Q: The target is the MJ0042 family finger-like domain-containing protein from Variovorax.

Target sequence: MALEKMLEVLRERLDVEKARDSQKAVWQAFWNEAQKESGKPIPCPFCFVHTNQVNRIIPLPNEGKVARGRCEVCRNEYRWPDADA

Starting nanobody, numbered sequentially: EVQLVESGGGLVQTGGSLRLSCTASGSISSFNVMGWYRQVPGTQYELVAGISSSGSTVYEDSVKGRFTISRDNAKNTLYLQMNSLKPEDTGMYYCAGLDVVRFTRSWGQGTQVTVSS

Predicted complex (target, then binder):
């Protein structure tokens, strides 16, 4: 539920940044592989589209039932519901 | 650090074919996703094709049906077969690999493809 909402928000950000379908597919494939790692690192969609870098989103403290993360490089923040936190 | 080196570029007439190769200094099995990108100077990089470690592929719409990405782990090489080339395909082609453990994207130096009318 919370992971599904996080993915939805990040995929919407790819659309906002005008990622082409092929870029979204590569980002998704990388996401799927990252979920297999113990740390489950999260690739920043903004950086994926606009830079030639792969940068991770660092979790921030929740604001109530809203989870937050910030890219360590571009500093964009992302927010999603976290009913399981 | 794994180094990627592209080869196989050149000058070809419209309708021709080229096969690009990308050889890694280490094992390409360390890359969870690999791909080919292209750039015309002054523009952003465009993903042309990608391939996962499981063999799943993705193509940019403009090249579907004409280009084929593949990887040969035994030869430690990524390929791009380019058929029915058009002048719009002209650009510098780069091999790239995504490593989820290191959380990095490695890039080759590029190989020039020029398609004349």
């Amino acid at each position: 539920m919370a992971l599904e909402k996080m993915l939805e928000v990040l995929r919407e950000r790819l659309d906002v940044e005008k990622a082409r379908d092929s870029q979204k597919a590569v980002w998704q494939a990388f996401w799927n592989e990252a979920q297999k790692e113990s740390g489950k690192p999260i690739p920043c969609p903004f950086c994926f589209v606009h830079t030639n870098q792969v940068n991770r989103i660092i979790p921030l403290p929740n604001e109530g039932k809203v989870a937050r993360g910030r890219c360590e490089v571009c500093r964009n923040e992302y927010r999603w519901p976290d009913a399981d936190a | 650090e794994v180094q990627l080196v592209e080869s196989g570029g050149g000058l070809v007439q419209t309708g021709g074919s080229l096969r690009l190769s990308c050889t890694a200094s280490g094992s390409i099995s360390s890359f969870n996703v690999m791909g080919w990108y292209r750039q015309v100077p002054g523009t952003q990089y465009e993903l042309v094709a990608g391939i996962s470690s499981s063999g799943s592929t993705v193509y940019e719409d403009s090249v579907k049906g004409r280009f084929t990405i593949s990887r040969d782990n035994a030869k430690n090489t990524l390929y791009l077969q380019m058929n029915s080339l058009k002048p719009e395909d002209t650009g510098m082609y780069y091999c790239a690999g995504l490593d989820v453990v290191r959380f990095t994207r490695s890039w080759g130096q590029g190989t020039q493809v020029t398609v004349s009318s």

A: All structures and effects on binding here are computed, and none is measured.

Q: Comment on whether Y59F/D99N/F103Y in the binder favours or disfavours binding.

A: It is predicted to disfavour binding, so the starting design remains the running best. In CDR3, F103 lies against the target's F30 and loop residues P41, P43, V54, N55 and R56. The binder's Y59, in CDR2, and D99 only graze target S22 and F30, respectively. The variant has no reliable pose, and no single mutation can be blamed.

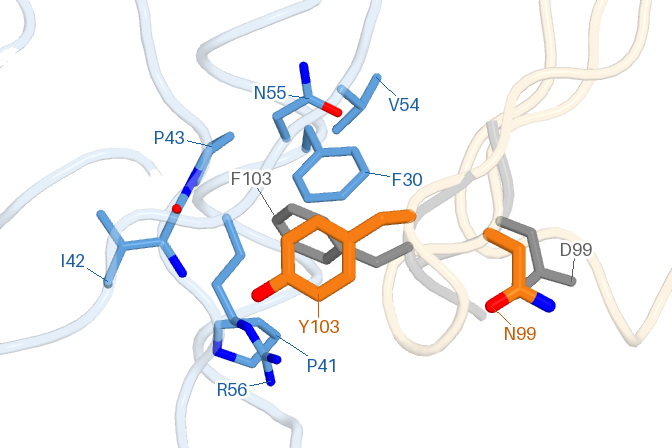
F103Y and D99N near target F30, P41 and R56, with old side chains gray, new ones orange and target residues blue. The close-ups each come from a single predicted structure, whose polar contacts are dashed; the description keeps to bonds found in a majority of the models.

Q: Is the F103S/R105S variant a weaker or stronger partner for the target?

A: Weaker, the predictions suggest. Besides F103's contacts, it puts at risk those of CDR3's R105 with target F48 and V54. Two serines probably leave too little bulk against these greasy surfaces, though the variant's placement is uncertain.

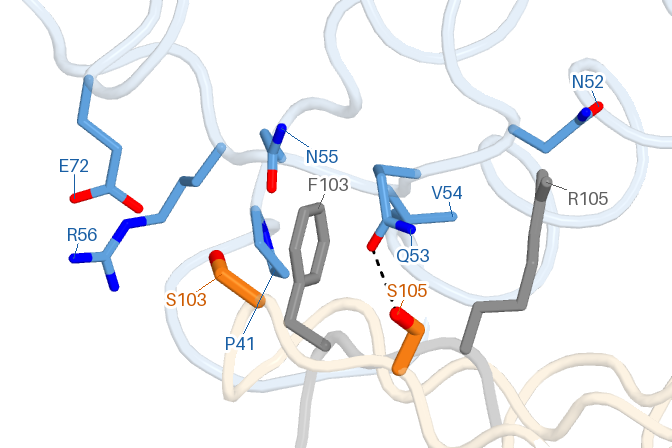
F103S and R105S near target P41, V54 and R56.

Q: Might N32G/L98E be expected to bind more poorly?

A: Yes, poorer binding is expected. N32, in CDR1, rests against target E33, and L98, in CDR3, against target F30. Glycine removes a side chain, while glutamate brings charge to an aromatic surface. Either could hurt, and no dependable pose emerges to tell them apart.

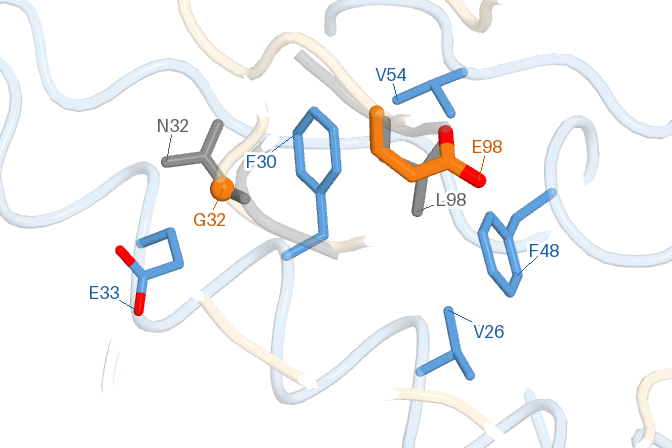
L98E and N32G near target V26, F30 and E33.

Q: Identify the impact of V100A on binding strength.

A: Predicted binding strength increases, making this the running best. In CDR3, valine touches target F30, E33, A34 and E37, while alanine keeps only F30 and E33. A smaller side chain may let the loop settle more comfortably against the target's helix.

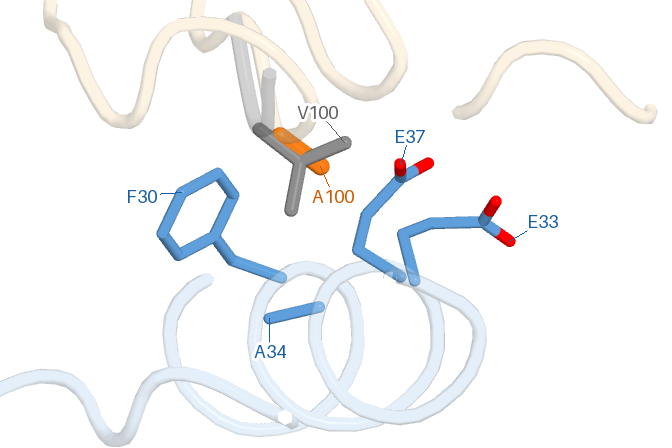
V100A near target F30, E33, A34 and E37.

Q: How does D99T compare with the running best in affinity?

A: It falls far short in the predictions, with no trustworthy pose. D99 merely brushes target F30, so contacts do not explain this. Threonine's branched side chain might disturb the shape of CDR3.

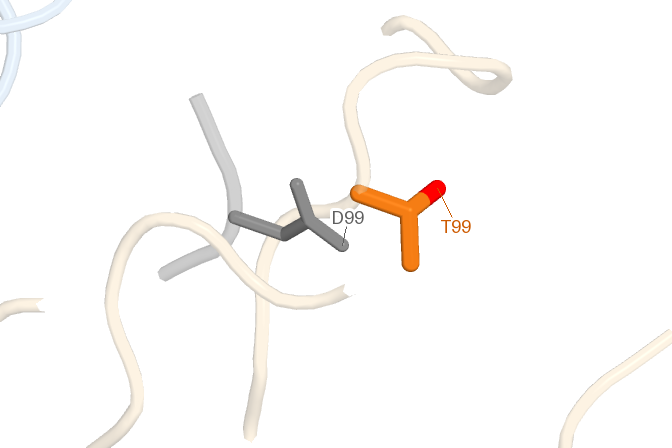
D99T, with no target residue close enough to be drawn.

Q: Does R105M favour or disfavour binding?

A: It favours binding in the model and joins V100A in the running best. Arginine contacts target F48, N52 and V54 and hydrogen-bonds to the N52 backbone. Methionine lies against target N52 and Q53 without that bond. A long, uncharged side chain may be easier to bury here.

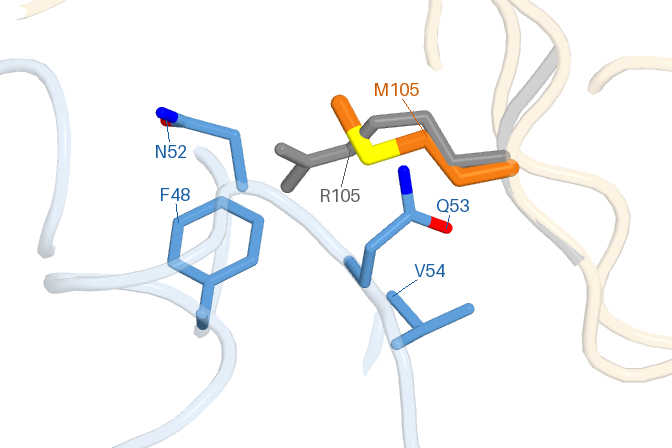
R105M near target F48, N52, Q53 and V54.

Q: Is Y59I/F103Y a weaker or stronger partner?

A: Much weaker, by prediction, and it cannot be placed with confidence. Y59 hardly reaches target S22, whereas F103 has extensive contacts, now including target I42. That casts suspicion on F103Y, but this step does not isolate it.

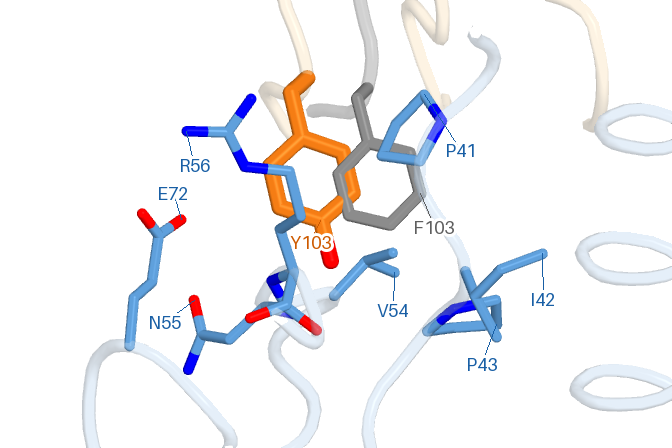
F103Y near target P41, I42, P43 and R56.

Q: Might L98M be expected to bind more poorly?

A: No, binding should be similar, and the running best stays as it is. Leucine touches only target F30, while methionine reaches V26, F48 and V54 too, and the binder's M105 gains contact with target V54. Methionine seems to suit this hydrophobic patch, yet the added contacts bring no clear predicted gain.

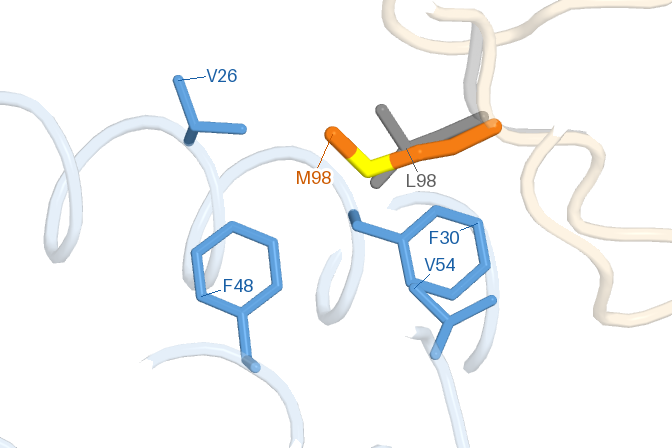
L98M near target V26, F30, F48 and V54.

Q: What is the impact of V58L/D99S/F103Y on binding strength?

A: Computed binding strength drops sharply, and no credible pose remains. V58, in CDR2, sits against target S22 and A25, where leucine might be too large. However, F103Y again alters a well-packed residue, and the effect of D99S cannot be separated from the others.

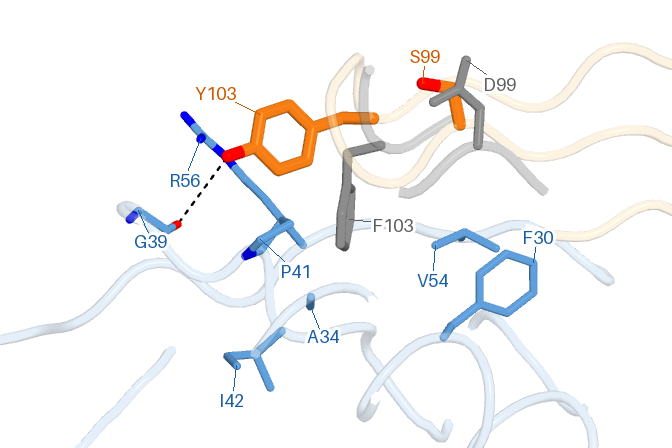
F103Y and D99S near target F30, P41, V54 and R56.

Q: How does L98A/D99H/F103K compare with the running best?

A: Its predicted affinity is far lower, and its position on the target is unresolved. All three original residues touch target F30, D99 only faintly. Alanine removes hydrophobic bulk, and lysine brings a positive charge near target R56. Both are plausible costs, but neither is isolated.

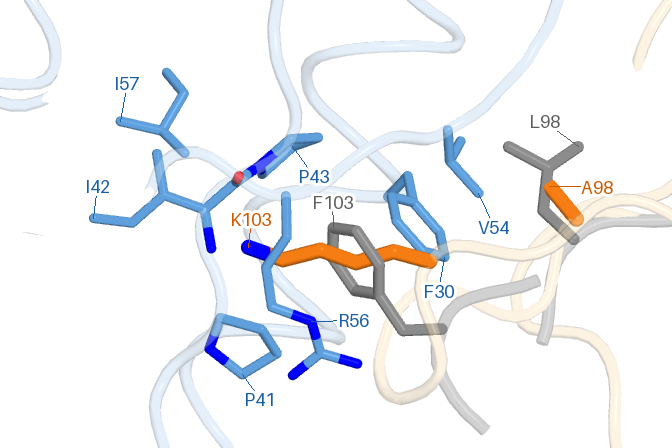
F103K and L98A, laid onto the earlier design's pose, near target F30, P41 and R56.

Q: Comment on whether L98A alone favours or disfavours binding.

A: It disfavours binding in the model. Alanine still touches target F30, but the surrounding contacts shift. The binder's V101 gains target E33 and its M105 gains F30, while its N32, V33 and L47 lose target E33, A29 and Q23, respectively. A larger hydrophobic residue at 98 seems to help seat the binder.

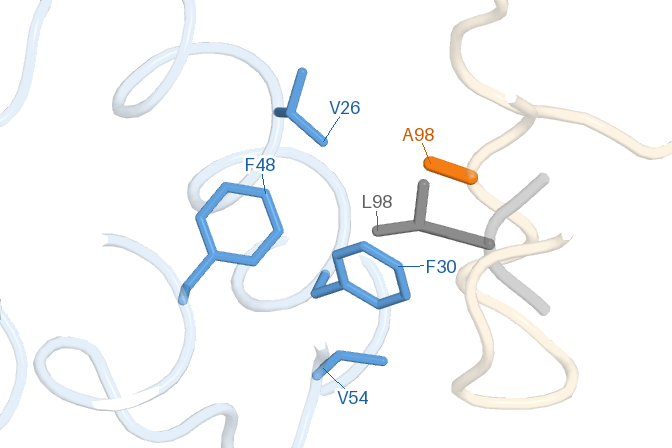
L98A near target V26, F30, F48 and V54.

Q: Is F103Y on its own a weaker or stronger partner?

A: Far weaker, it appears from the prediction, with no reliable pose. Only a hydroxyl is added, so the site between target F30 and the loops bearing P41 and R56 probably lacks room or a hydrogen-bond partner for it. This could account for the earlier losses involving F103Y.

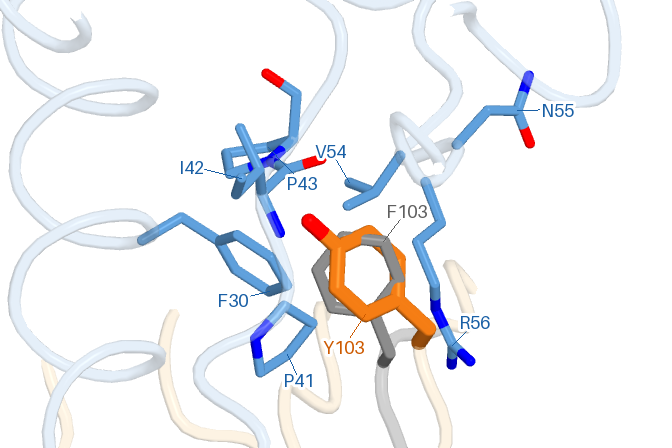
F103Y near target F30, P41, P43 and R56.

Q: Might V58G/L98M be expected to bind more poorly?

A: No, it should bind better, and both mutations enter the running best. G58 gives up target S22 and only skims A25, while M98 again spans target V26, F30, F48 and V54. In the framework, Y37 gains target N52, and L47 gains target F48 and a backbone hydrogen bond to S22. The binder's A100 loses target E33, and its W107 loses a hydrogen bond to the N52 backbone.

Since L98M alone makes little difference, V58G seems to matter, by itself or together with methionine. It may let the framework draw closer.

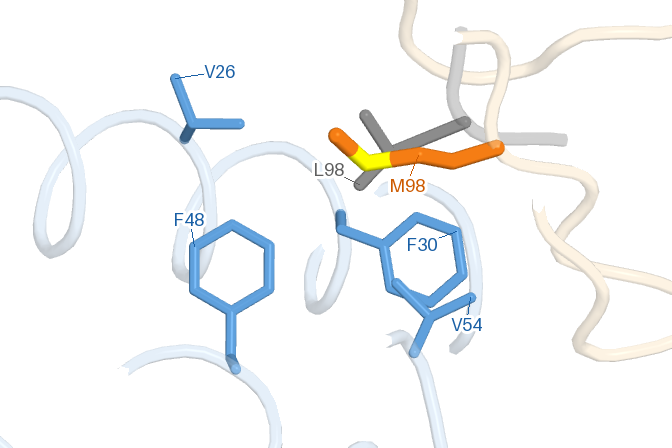
L98M near target V26, F30, F48 and V54.

Q: Identify the impact of F103G on binding strength.

A: Predicted binding strength falls steeply, and the pose becomes uncertain. Phenylalanine here contacts target F30, A34, P41, I42, P43, N55 and R56. Glycine presumably leaves that site empty and may also loosen CDR3.

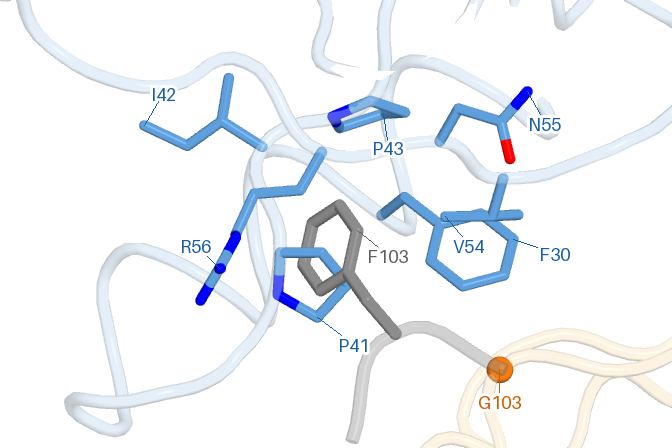
F103G near target F30, P41, P43 and R56.

Q: How does S53A/V101L/F103Q compare with the running best?

A: It falls well short in modelled affinity, without a convincing pose. Alanine cannot make the hydrogen bond from S53, in CDR2, to target E33. Leucine enlarges V101 beside target E37, and glutamine puts a polar group in F103's largely hydrophobic site. Their separate effects are unknown.

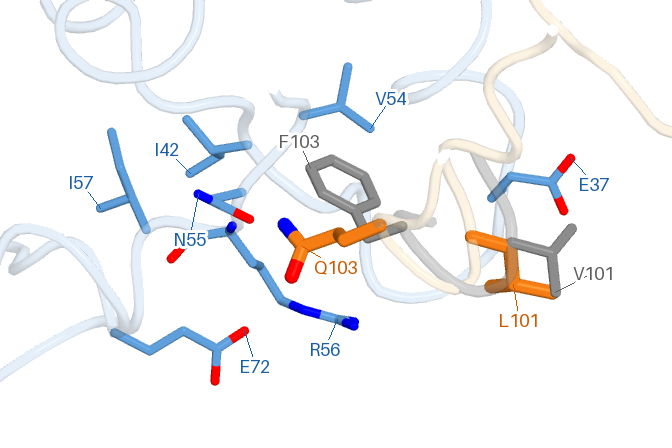
F103Q and V101L, laid onto the earlier design's pose, near target E37, I42 and R56.

Q: Does S52K favour or disfavour binding?

A: It is predicted to disfavour binding strongly, with no dependable placement. S52, in CDR2, sits against target E33. Lysine might seem a natural partner for glutamate, but it is probably too long for the space beside this helix.

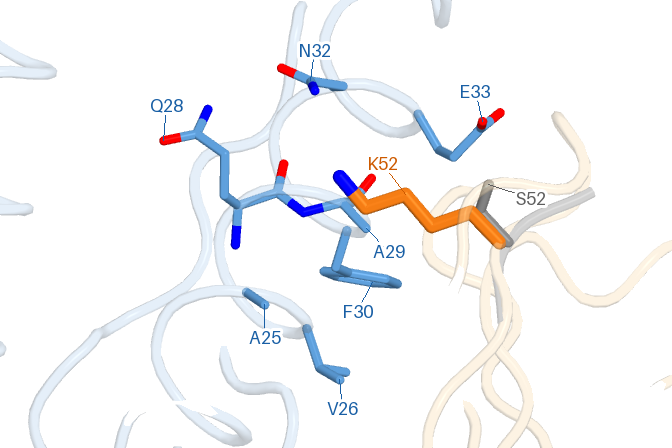
S52K, laid onto the earlier design's pose, near target A29, F30 and E33.

Q: Is S53N/D99S/F103M a weaker or stronger partner?

A: Stronger, the model indicates, and it becomes the running best. N53 trades serine's hydrogen bond to target E33 for a glancing contact, and S99, like aspartate, only brushes target F30. M103 keeps target F30, P41, P43, N55 and R56 but gives up A34 and I42. The binder's N32 gains target F30 and a hydrogen bond to E37, and its S54 backbone bonds to target E33, while M105 loses target V54.

Methionine plausibly fits because it is hydrophobic and flexible, but no single mutation can take the credit.

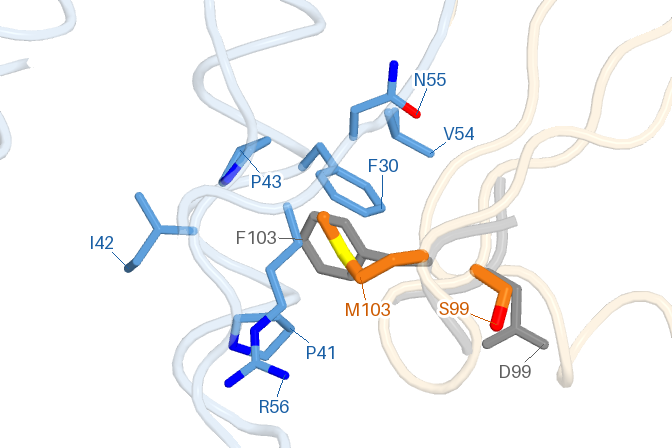
F103M and D99S near target F30, P41, P43 and R56.

Q: Which design is best overall?

A: The one carrying S53N/V58G/L98M/D99S/V100A/F103M/R105M. It is predicted to bind far better than the starting design, with a confidently modelled interface.

Final sequence: EVQLVESGGGLVQTGGSLRLSCTASGSISSFNVMGWYRQVPGTQYELVAGISNSGSTGYEDSVKGRFTISRDNAKNTLYLQMNSLKPEDTGMYYCAGMSAVRMTMSWGQGTQVTVSS

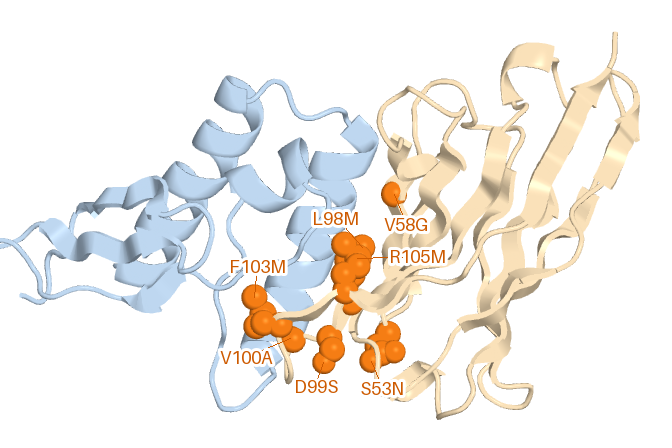
The whole final complex, with the target pale blue, the binder pale orange and side chains that differ from the start as orange spheres.

Q: What does this target want from a binder?

A: The predictions favour hydrophobic cover around target F30, mainly from CDR3. Binder position 98 suits leucine or methionine, with methionine reaching across target V26, F48 and V54. Position 103 suits phenylalanine or, in the final combination, methionine, between target F30 and the loops. Small alanine is preferred at 100, and uncharged methionine at 105, beside target N52 and Q53.

Around this core, the binder's N32 and S54 hydrogen-bond to target E37 and E33, with small S52 alongside. Framework L47 meets target S22, V26 and F48, E60 forms a salt bridge with target R20, and Y37 and W107 rest against target N52. Glycine at 58 is favoured alongside M98.

The predictions argue against tyrosine or glycine at 103, alanine at 98, lysine at 52 and threonine at 99, although serine is accepted at 99 in the final design. Serine, lysine or glutamine at 103 and glutamate at 98 also look unpromising, but appear only alongside other mutations.